The starting design is an antibody Fv set against a bacterial MSMEG_0570 family protein, with CDR-H3 supplying much of the interface. No binding was measured: every structure and outcome described here is a computational prediction.

Target: MPEMTFTVRWPDGDVEHCYSPSLVVHDHLQVGHRYTVQDFVDRSTAALTIASERVRVRYGFACTSSAATQEQIRRSAAAHAPTDVVEVLRMHPPLPVEVTR

Starting design: VH: QITLKESGPTLVKPTQTLTLTCTFSGFSLDAGGMEFSWIRQPPGKALEWLASITSRGRKYNNPSLKSRLTVTKDTSKNQVVLTMTNMDPVDTATYYCAREVELPGTQTYISVWGQGTLVTVSS VL: DIQMTQSPSSLSTSVGDRVTITCRASQGINSDLAWYQQKPGKAPKLLIYAASRLQSGVASRFSGSGSGTDFTFTISSLQPEDVATYFCQQDLILPDTFGQGTKLEIK

Modelled complex:
Amino acid sequence: MPEMTFTVRWPDGDVEHCYSPSLVVHDHLQVGHRYTVQDFVDRSTAALTIASERVRVRYGFACTSSAATQEQIRRSAAAHAPTDVVEVLRMHPPLPVEVTR
Amino acid sequence: QITLKESGPTLVKPTQTLTLTCTFSGFSLDAGGMEFSWIRQPPGKALEWLASITSRGRKYNNPSLKSRLTVTKDTSKNQVVLTMTNMDPVDTATYYCAREVELPGTQTYISVWGQGTLVTVSS
Amino acid sequence: DIQMTQSPSSLSTSVGDRVTITCRASQGINSDLAWYQQKPGKAPKLLIYAASRLQSGVASRFSGSGSGTDFTFTISSLQPEDVATYFCQQDLILPDTFGQGTKLEIK
Repeated sequence: MPEMTFTVRWPDGDVEHCYSPSLVVHDHLQVGHRYTVQDFVDRSTAALTIASERVRVRYGFACTSSAATQEQIRRSAAAHAPTDVVEVLRMHPPLPVEVTR
Repeated sequence: QITLKESGPTLVKPTQTLTLTCTFSGFSLDAGGMEFSWIRQPPGKALEWLASITSRGRKYNNPSLKSRLTVTKDTSKNQVVLTMTNMDPVDTATYYCAREVELPGTQTYISVWGQGTLVTVSS
Repeated sequence: DIQMTQSPSSLSTSVGDRVTITCRASQGINSDLAWYQQKPGKAPKLLIYAASRLQSGVASRFSGSGSGTDFTFTISSLQPEDVATYFCQQDLILPDTFGQGTKLEIK
């Protein structure tokens, strides 16, 4: 499966790079959008859970990188109020041009 | 425009090692988020997946051929390389490289195929 | 491994006819099935993904349906340029596996 990164700015201005083993994050987050910390955690967890399941089904082993990203986000989010704002700065790569809707 | 081109020998003798190179254009391997596959088609037979490699270097080989296959990449040259040892006449096939994509709401599929190169294994 | 059984192996029919090709998986693959067209001497071309979604730039006479184990590919009105071999692929579980192909000819 293709893999990606997504980059966010936390409420304190800290910039964090997150990894996904699947492009499925494009279904749940949008570049330039602002989310509450709680909504961002919910969306990223949903996306990374789907990514983890796709890896398990396709390759027959657990995806440690998806679990690591979920833990990374959980730890960062714990430092902020659930109603504080997170901004999605970048998602790389973008969806391939030949397959966009 | 994304394109893929296979290159390598067209005639190989039994027991020799085959090395095929896939060269990509229209994108960069160092941009990340890419997966590439080698697939072959023996004359008159179904396509067979051989191996895949991601832009991060994670590799997957068909279990039926696992010990014979090595897939590597060279990001600076936009190339993916297949090595297949101990060639036999039954390995005569057209060999393709392919780019896999993942769409929202779907799993992976092959969006772009190379033109293919026929490899004949014969004395 | 998941076996993909495609039917028929070959088909000869007339311009304007409806063409139907089937693909059966040996176990459930949800909708993770693609259809490809391979013209003589050319690379395969993706037509349908996710069982029923038409790839960008593909003519609307091509369609796909099905889920689980039974899948259908249809050409609503055969055109001369559709002479090719058509095959399905499951991409749910490695190794990716392919149908043996259906050779389509015009008479």

Numbering is sequential along each chain rather than by an antibody scheme. Heavy-chain R99 forms a salt bridge with target E98, heavy-chain E102 with target R54, and both heavy-chain E100 and light-chain D96 with target R58. CDR-H1 meets the target's N-terminus, while CDR-L3 lies along the helical target residues V57 to Y59. Each candidate is made from, and compared with, the best design so far, called the parent.

Light-chain R53W leaves predicted affinity about unchanged. The CDR-L2 arginine has no persistent partner, whereas tryptophan rests against target R101. That residue ends the target chain and may be too mobile to offer much. The starting design remains the parent.

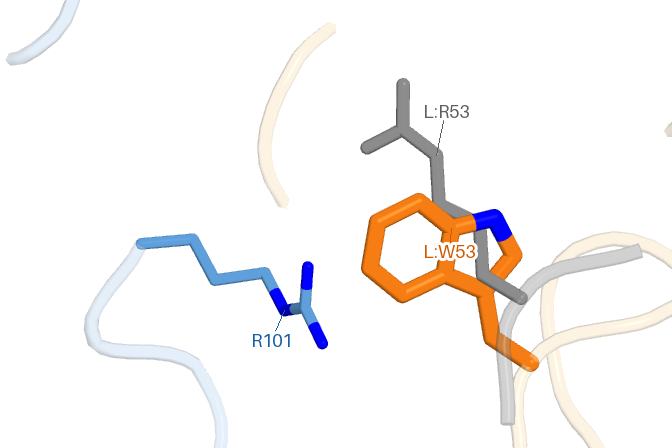
Light-chain R53W beside target R101, with the old side chain in gray, the new one in orange and the target in blue. Each close-up shows one of several predicted models, with close polar atoms joined by dashes; a bond that most other predictions lack is treated as absent in the text.

Heavy-chain Y109F is computed to be favorable. In CDR-H3, tyrosine only grazes target V99, but phenylalanine packs against it. Removing the hydroxyl probably lets the ring settle on this nonpolar side chain. Nearby, heavy-chain L103 gains contact with target P96, and the heavy-chain P104 backbone hydrogen-bonds to target R54. The replacement is carried forward.

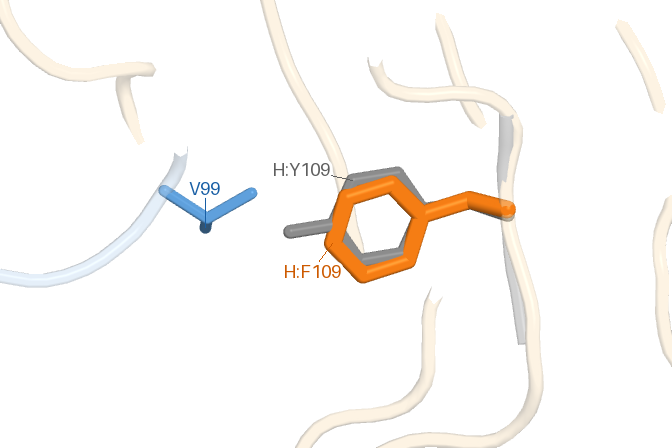
Heavy-chain Y109F and target V99.

With light-chain I93P, predicted binding is much the same, and the parent is kept. Both isoleucine and proline merely brush target V57 and R58, suggesting that this CDR-L3 side chain contributes little here.

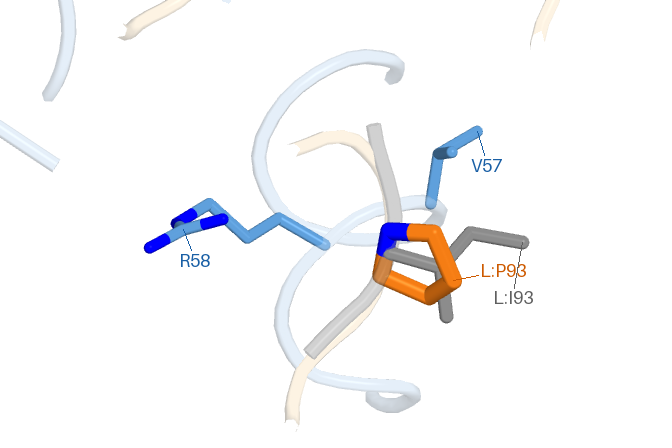
Light-chain I93P with target V57 and R58.

Heavy-chain E35D/P104Q is computed to be roughly neutral. In CDR-H1, aspartate preserves glutamate's hydrogen bond to the target M1 backbone and its packing with target M1 and P2. In CDR-H3, glutamine gives up proline's close fit against target H26, D27 and L95, along with the backbone bond to target R54. A new backbone hydrogen bond from heavy-chain G105 to target D27 may compensate. Neither replacement is kept.

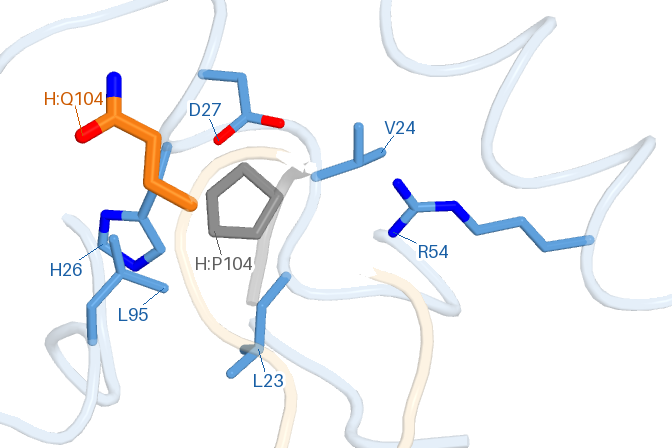
Heavy-chain P104Q among target L23, V24, H26, D27, R54 and L95.

Heavy-chain L103V is expected to reduce affinity and is set aside. Leucine spans target P96 and V99 from CDR-H3, while valine retains only the latter contact, probably because it is too short to bridge the patch. The neighboring heavy-chain P104 also loses its backbone bond to target R54.

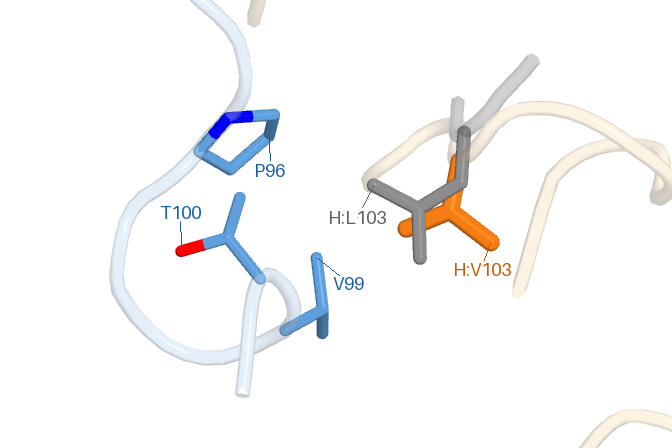
Heavy-chain L103V with target P96, V99 and T100.

For heavy-chain F109S, predicted affinity falls. Serine makes no lasting contact where phenylalanine covered target V99, and the salt bridge between heavy-chain R99 and target E98 disappears. The ring may both bury nonpolar surface and brace the surrounding loop. Phenylalanine stays.

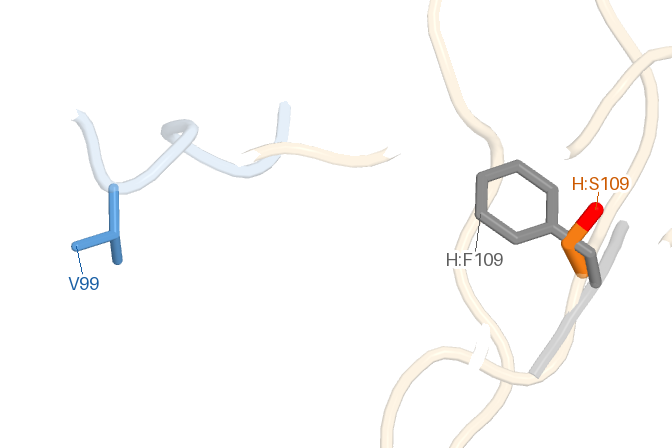
Heavy-chain F109S and target V99.

Heavy-chain R99L is predicted to destabilize the complex substantially. Arginine, at the base of CDR-H3, lies against target E98 and pairs with its charge; leucine finds no stable partner. Heavy-chain F109 also comes away from target V99. The ion pair appears to be an anchor that a hydrocarbon side chain cannot replace, and arginine is retained.

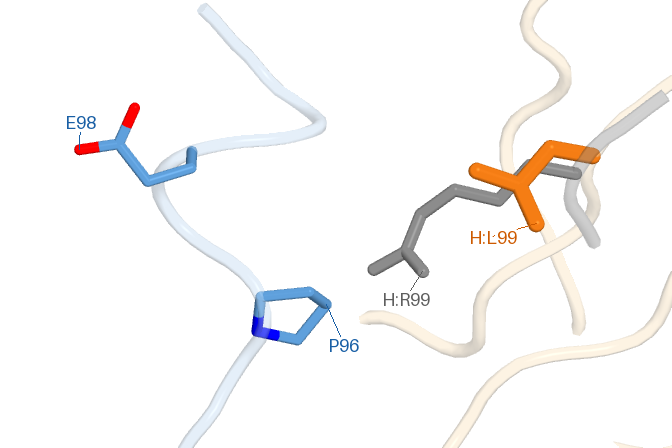
Heavy-chain R99L with target P96 and E98.

With heavy-chain V101S/S111D, predicted binding is much weaker. Heavy-chain position 101 loses its packing against target P96, position 111 loses its hydrogen bond to target E98, and the heavy-chain R99 salt bridge breaks. Repulsion between the new aspartate and target E98 is plausible, as is a cost from removing valine's nonpolar surface, but the two CDR-H3 replacements cannot be judged separately. Both are dropped.

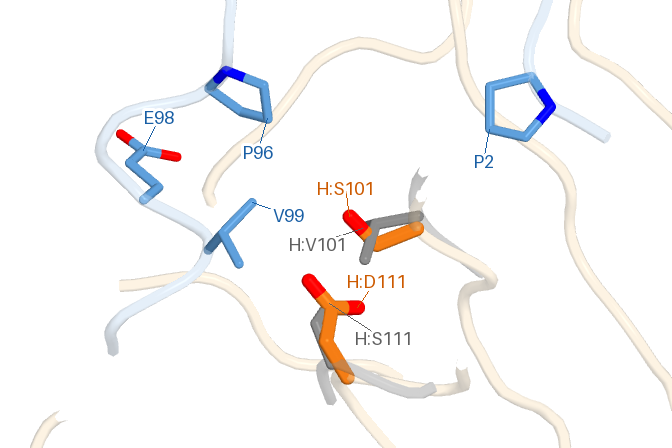
Heavy-chain V101S/S111D with target P2, P96, E98 and V99.

Heavy-chain G105S has little effect on predicted affinity. At this CDR-H3 position, a glancing contact with target R54 gives way to one with target D27. Heavy-chain E102 loses its salt bridge to target R54, while heavy-chain T106 gains packing against target V24 and R54. These changes may offset each other, and the parent stands.

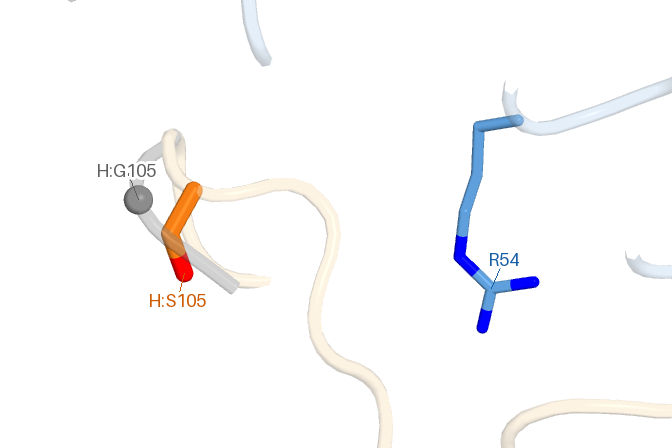
Heavy-chain G105S and target R54.

Heavy-chain E35V is computed to be unfavorable and is not adopted. Valine still sits against target M1 and P2 but cannot make glutamate's hydrogen bond to the target M1 backbone. Since aspartate kept that bond in a neutral candidate, a polar acceptor seems to matter more here than exact length.

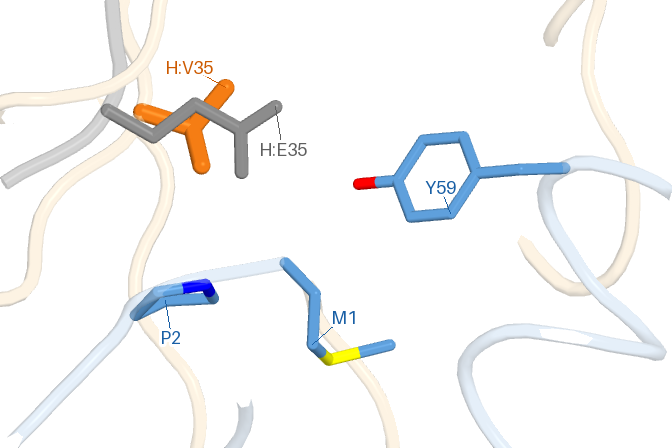
Heavy-chain E35V with target M1, P2 and Y59.

Heavy-chain S111T/light-chain D91N is predicted to stabilize the complex. Threonine keeps serine's hydrogen bond and packing with target E98, and asparagine keeps the CDR-L3 backbone bond to target R58. Around them, heavy-chain V101 gains contact with target E98, heavy-chain P104 meets target V99, and heavy-chain E35 hydrogen-bonds to target Y59, although some other contacts lapse. The benefit may therefore be indirect, and it cannot be assigned to either replacement alone. Both enter the parent.

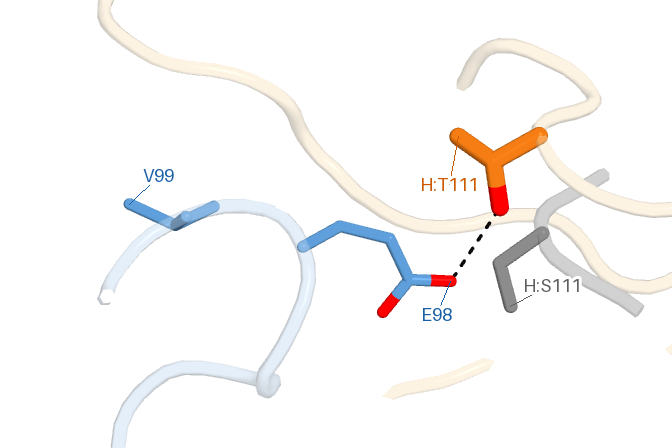
Heavy-chain S111T with target E98 and V99.

With heavy-chain Y60F, predicted affinity rises. The parent's CDR-H2 tyrosine contacts target Y59, whereas phenylalanine engages both target Y59 and F61. A ring without the hydroxyl probably fits this aromatic patch more easily. Heavy-chain T54 also gains contact with target M1, though heavy-chain E35 and E102 lose some packing. This candidate becomes the parent.

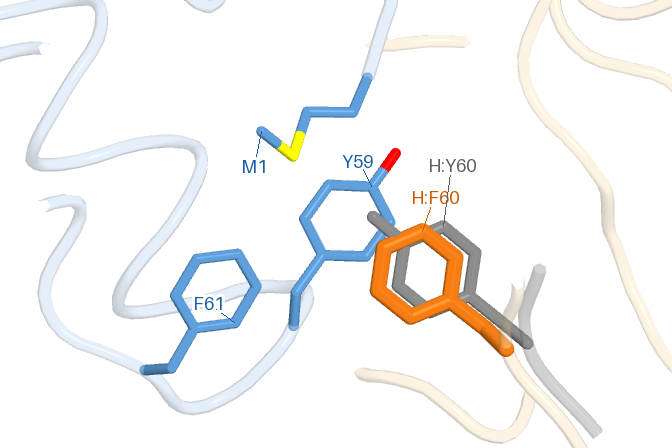
Heavy-chain Y60F with target M1, Y59 and F61.

Heavy-chain T111Y gives weaker predicted binding. Threonine's hydrogen bond and packing with target E98 vanish, tyrosine makes no sustained contact in return, and the antibody shifts on the target. New contacts from CDR-H1 and CDR-H2 accompany losses along CDR-H3. The ring is probably too bulky for this site, and threonine is kept.

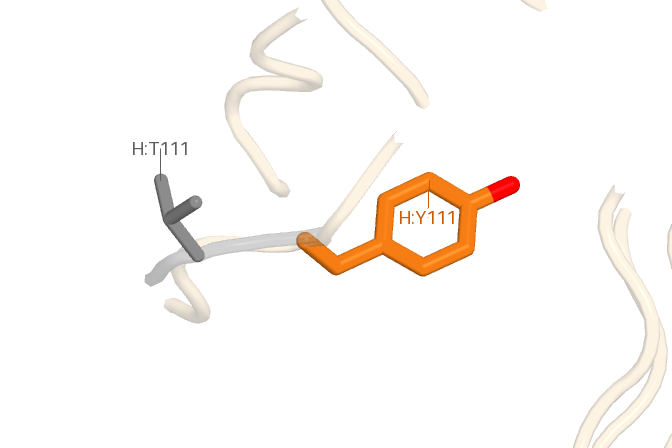
Heavy-chain T111Y, with the old binder superimposed on the new pose and no target residue near enough to draw.

Light-chain L94D is expected to reduce affinity sharply. In CDR-L3, leucine lies against target R58 and Y59. Aspartate keeps the backbone hydrogen bond to target R58 and the contact with target Y59, but trades packing on the arginine for a salt bridge. Target R58 already pairs with heavy-chain E100 and light-chain D96, so another carboxylate may crowd like charges while removing nonpolar cover. Leucine remains.

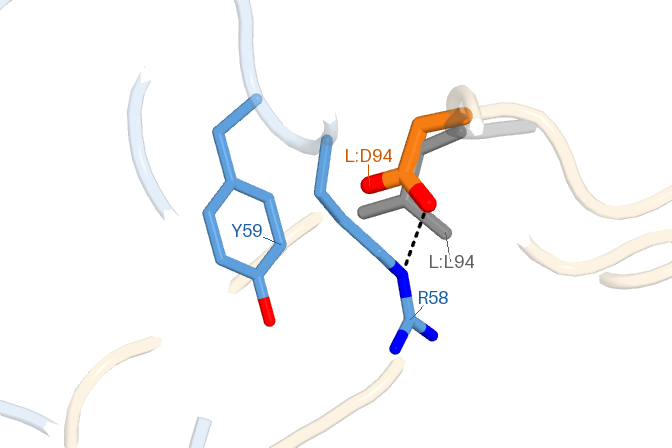
Light-chain L94D with target R58 and Y59.

Heavy-chain R56E leaves predicted binding essentially as it was and is not taken up. The CDR-H2 arginine lies along target E3 and M4 and hydrogen-bonds to target T5. Glutamate retains only the contact with target E3, bringing like charges together. The contacts do not explain why this is tolerated.

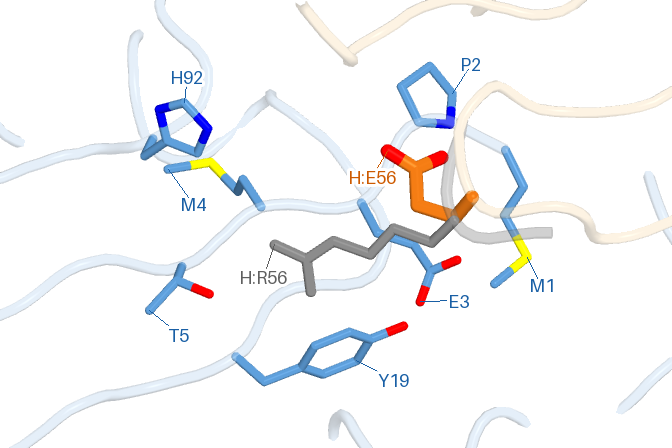
Heavy-chain R56E with target M1 to T5, Y19 and H92.

Light-chain L92N is computed to make little difference. Leucine's packing against target V57 is replaced by faint contact between asparagine and target V57 and R58, implying that this part of CDR-L3 carries little of the interface. The parent is unchanged.

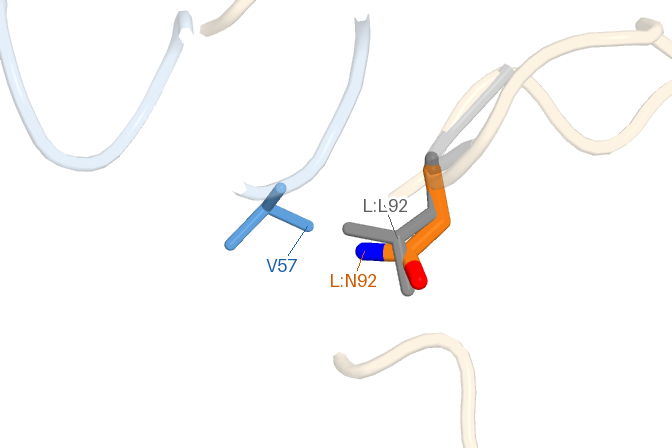
Light-chain L92N and target V57.

Heavy-chain G105S, now made in the updated parent, is predicted to destabilize the complex. Again a marginal contact moves from target R54 to D27, and heavy-chain E102 loses its salt bridge. This time heavy-chain V101 also leaves target E98, and the new packing comes from heavy-chain L103 and P104. Glycine may permit a loop shape that supports the salt bridge, with the cost of replacing it depending on which contacts form instead. Glycine is retained.

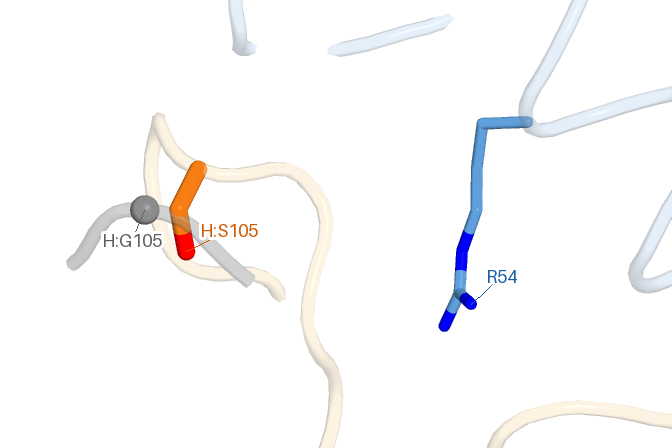
Heavy-chain G105S beside target R54.

With heavy-chain L103F, predicted affinity holds about level, and the replacement is not kept. Leucine only skims target E98 and V99 in this parent, while phenylalanine packs against both. Together with the valine result, this suggests that leucine's reach is sufficient and extra bulk adds little.

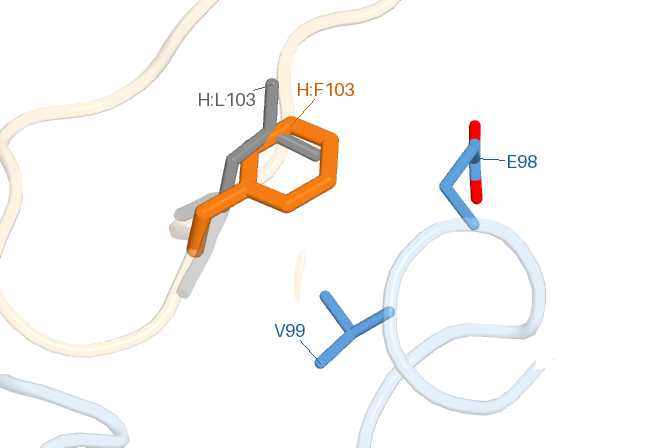
Heavy-chain L103F with target E98 and V99.

The best design overall carries heavy-chain Y60F/Y109F/S111T and light-chain D91N. Its predicted binding is much stronger than that of the starting design, and its interface is modelled with confidence.

Final design: VH: QITLKESGPTLVKPTQTLTLTCTFSGFSLDAGGMEFSWIRQPPGKALEWLASITSRGRKFNNPSLKSRLTVTKDTSKNQVVLTMTNMDPVDTATYYCAREVELPGTQTFITVWGQGTLVTVSS VL: DIQMTQSPSSLSTSVGDRVTITCRASQGINSDLAWYQQKPGKAPKLLIYAASRLQSGVASRFSGSGSGTDFTFTISSLQPEDVATYFCQQNLILPDTFGQGTKLEIK

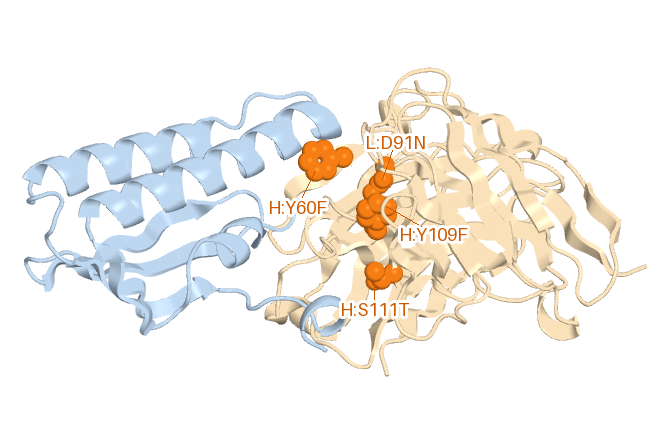
The final complex, with the target in pale blue, the binder in pale orange and side chains that differ from the start as orange spheres.

Against this target, the predictions favor a binder that preserves specific polar anchors and surrounds them with nonpolar packing. Target E98 is best served by arginine at heavy-chain 99 and a small hydroxyl side chain at heavy-chain 111, where threonine is favored in combination with light-chain N91. The target's N-terminus suits a hydrogen-bond acceptor at heavy-chain 35. Salt bridges from heavy-chain E100 and light-chain D96 to target R58, and from heavy-chain E102 to target R54, are present in the best design, although no replacement tests them directly.

For packing, the predictions favor phenylalanine at heavy-chain 60, against target Y59 and F61, and at heavy-chain 109, near target V99. They also favor leucine at light-chain 94, over target R58 and Y59, and a nonpolar side chain of at least leucine's size at heavy-chain 103. Heavy-chain V101 and G105 are safest left in place. The changes to avoid are removing the charge at heavy-chain 99 or the acceptor at heavy-chain 35, shrinking heavy-chain 103 or 109, placing a bulky or possibly an acidic residue at heavy-chain 111, and putting an acid at light-chain 94, even though it can form a salt bridge there.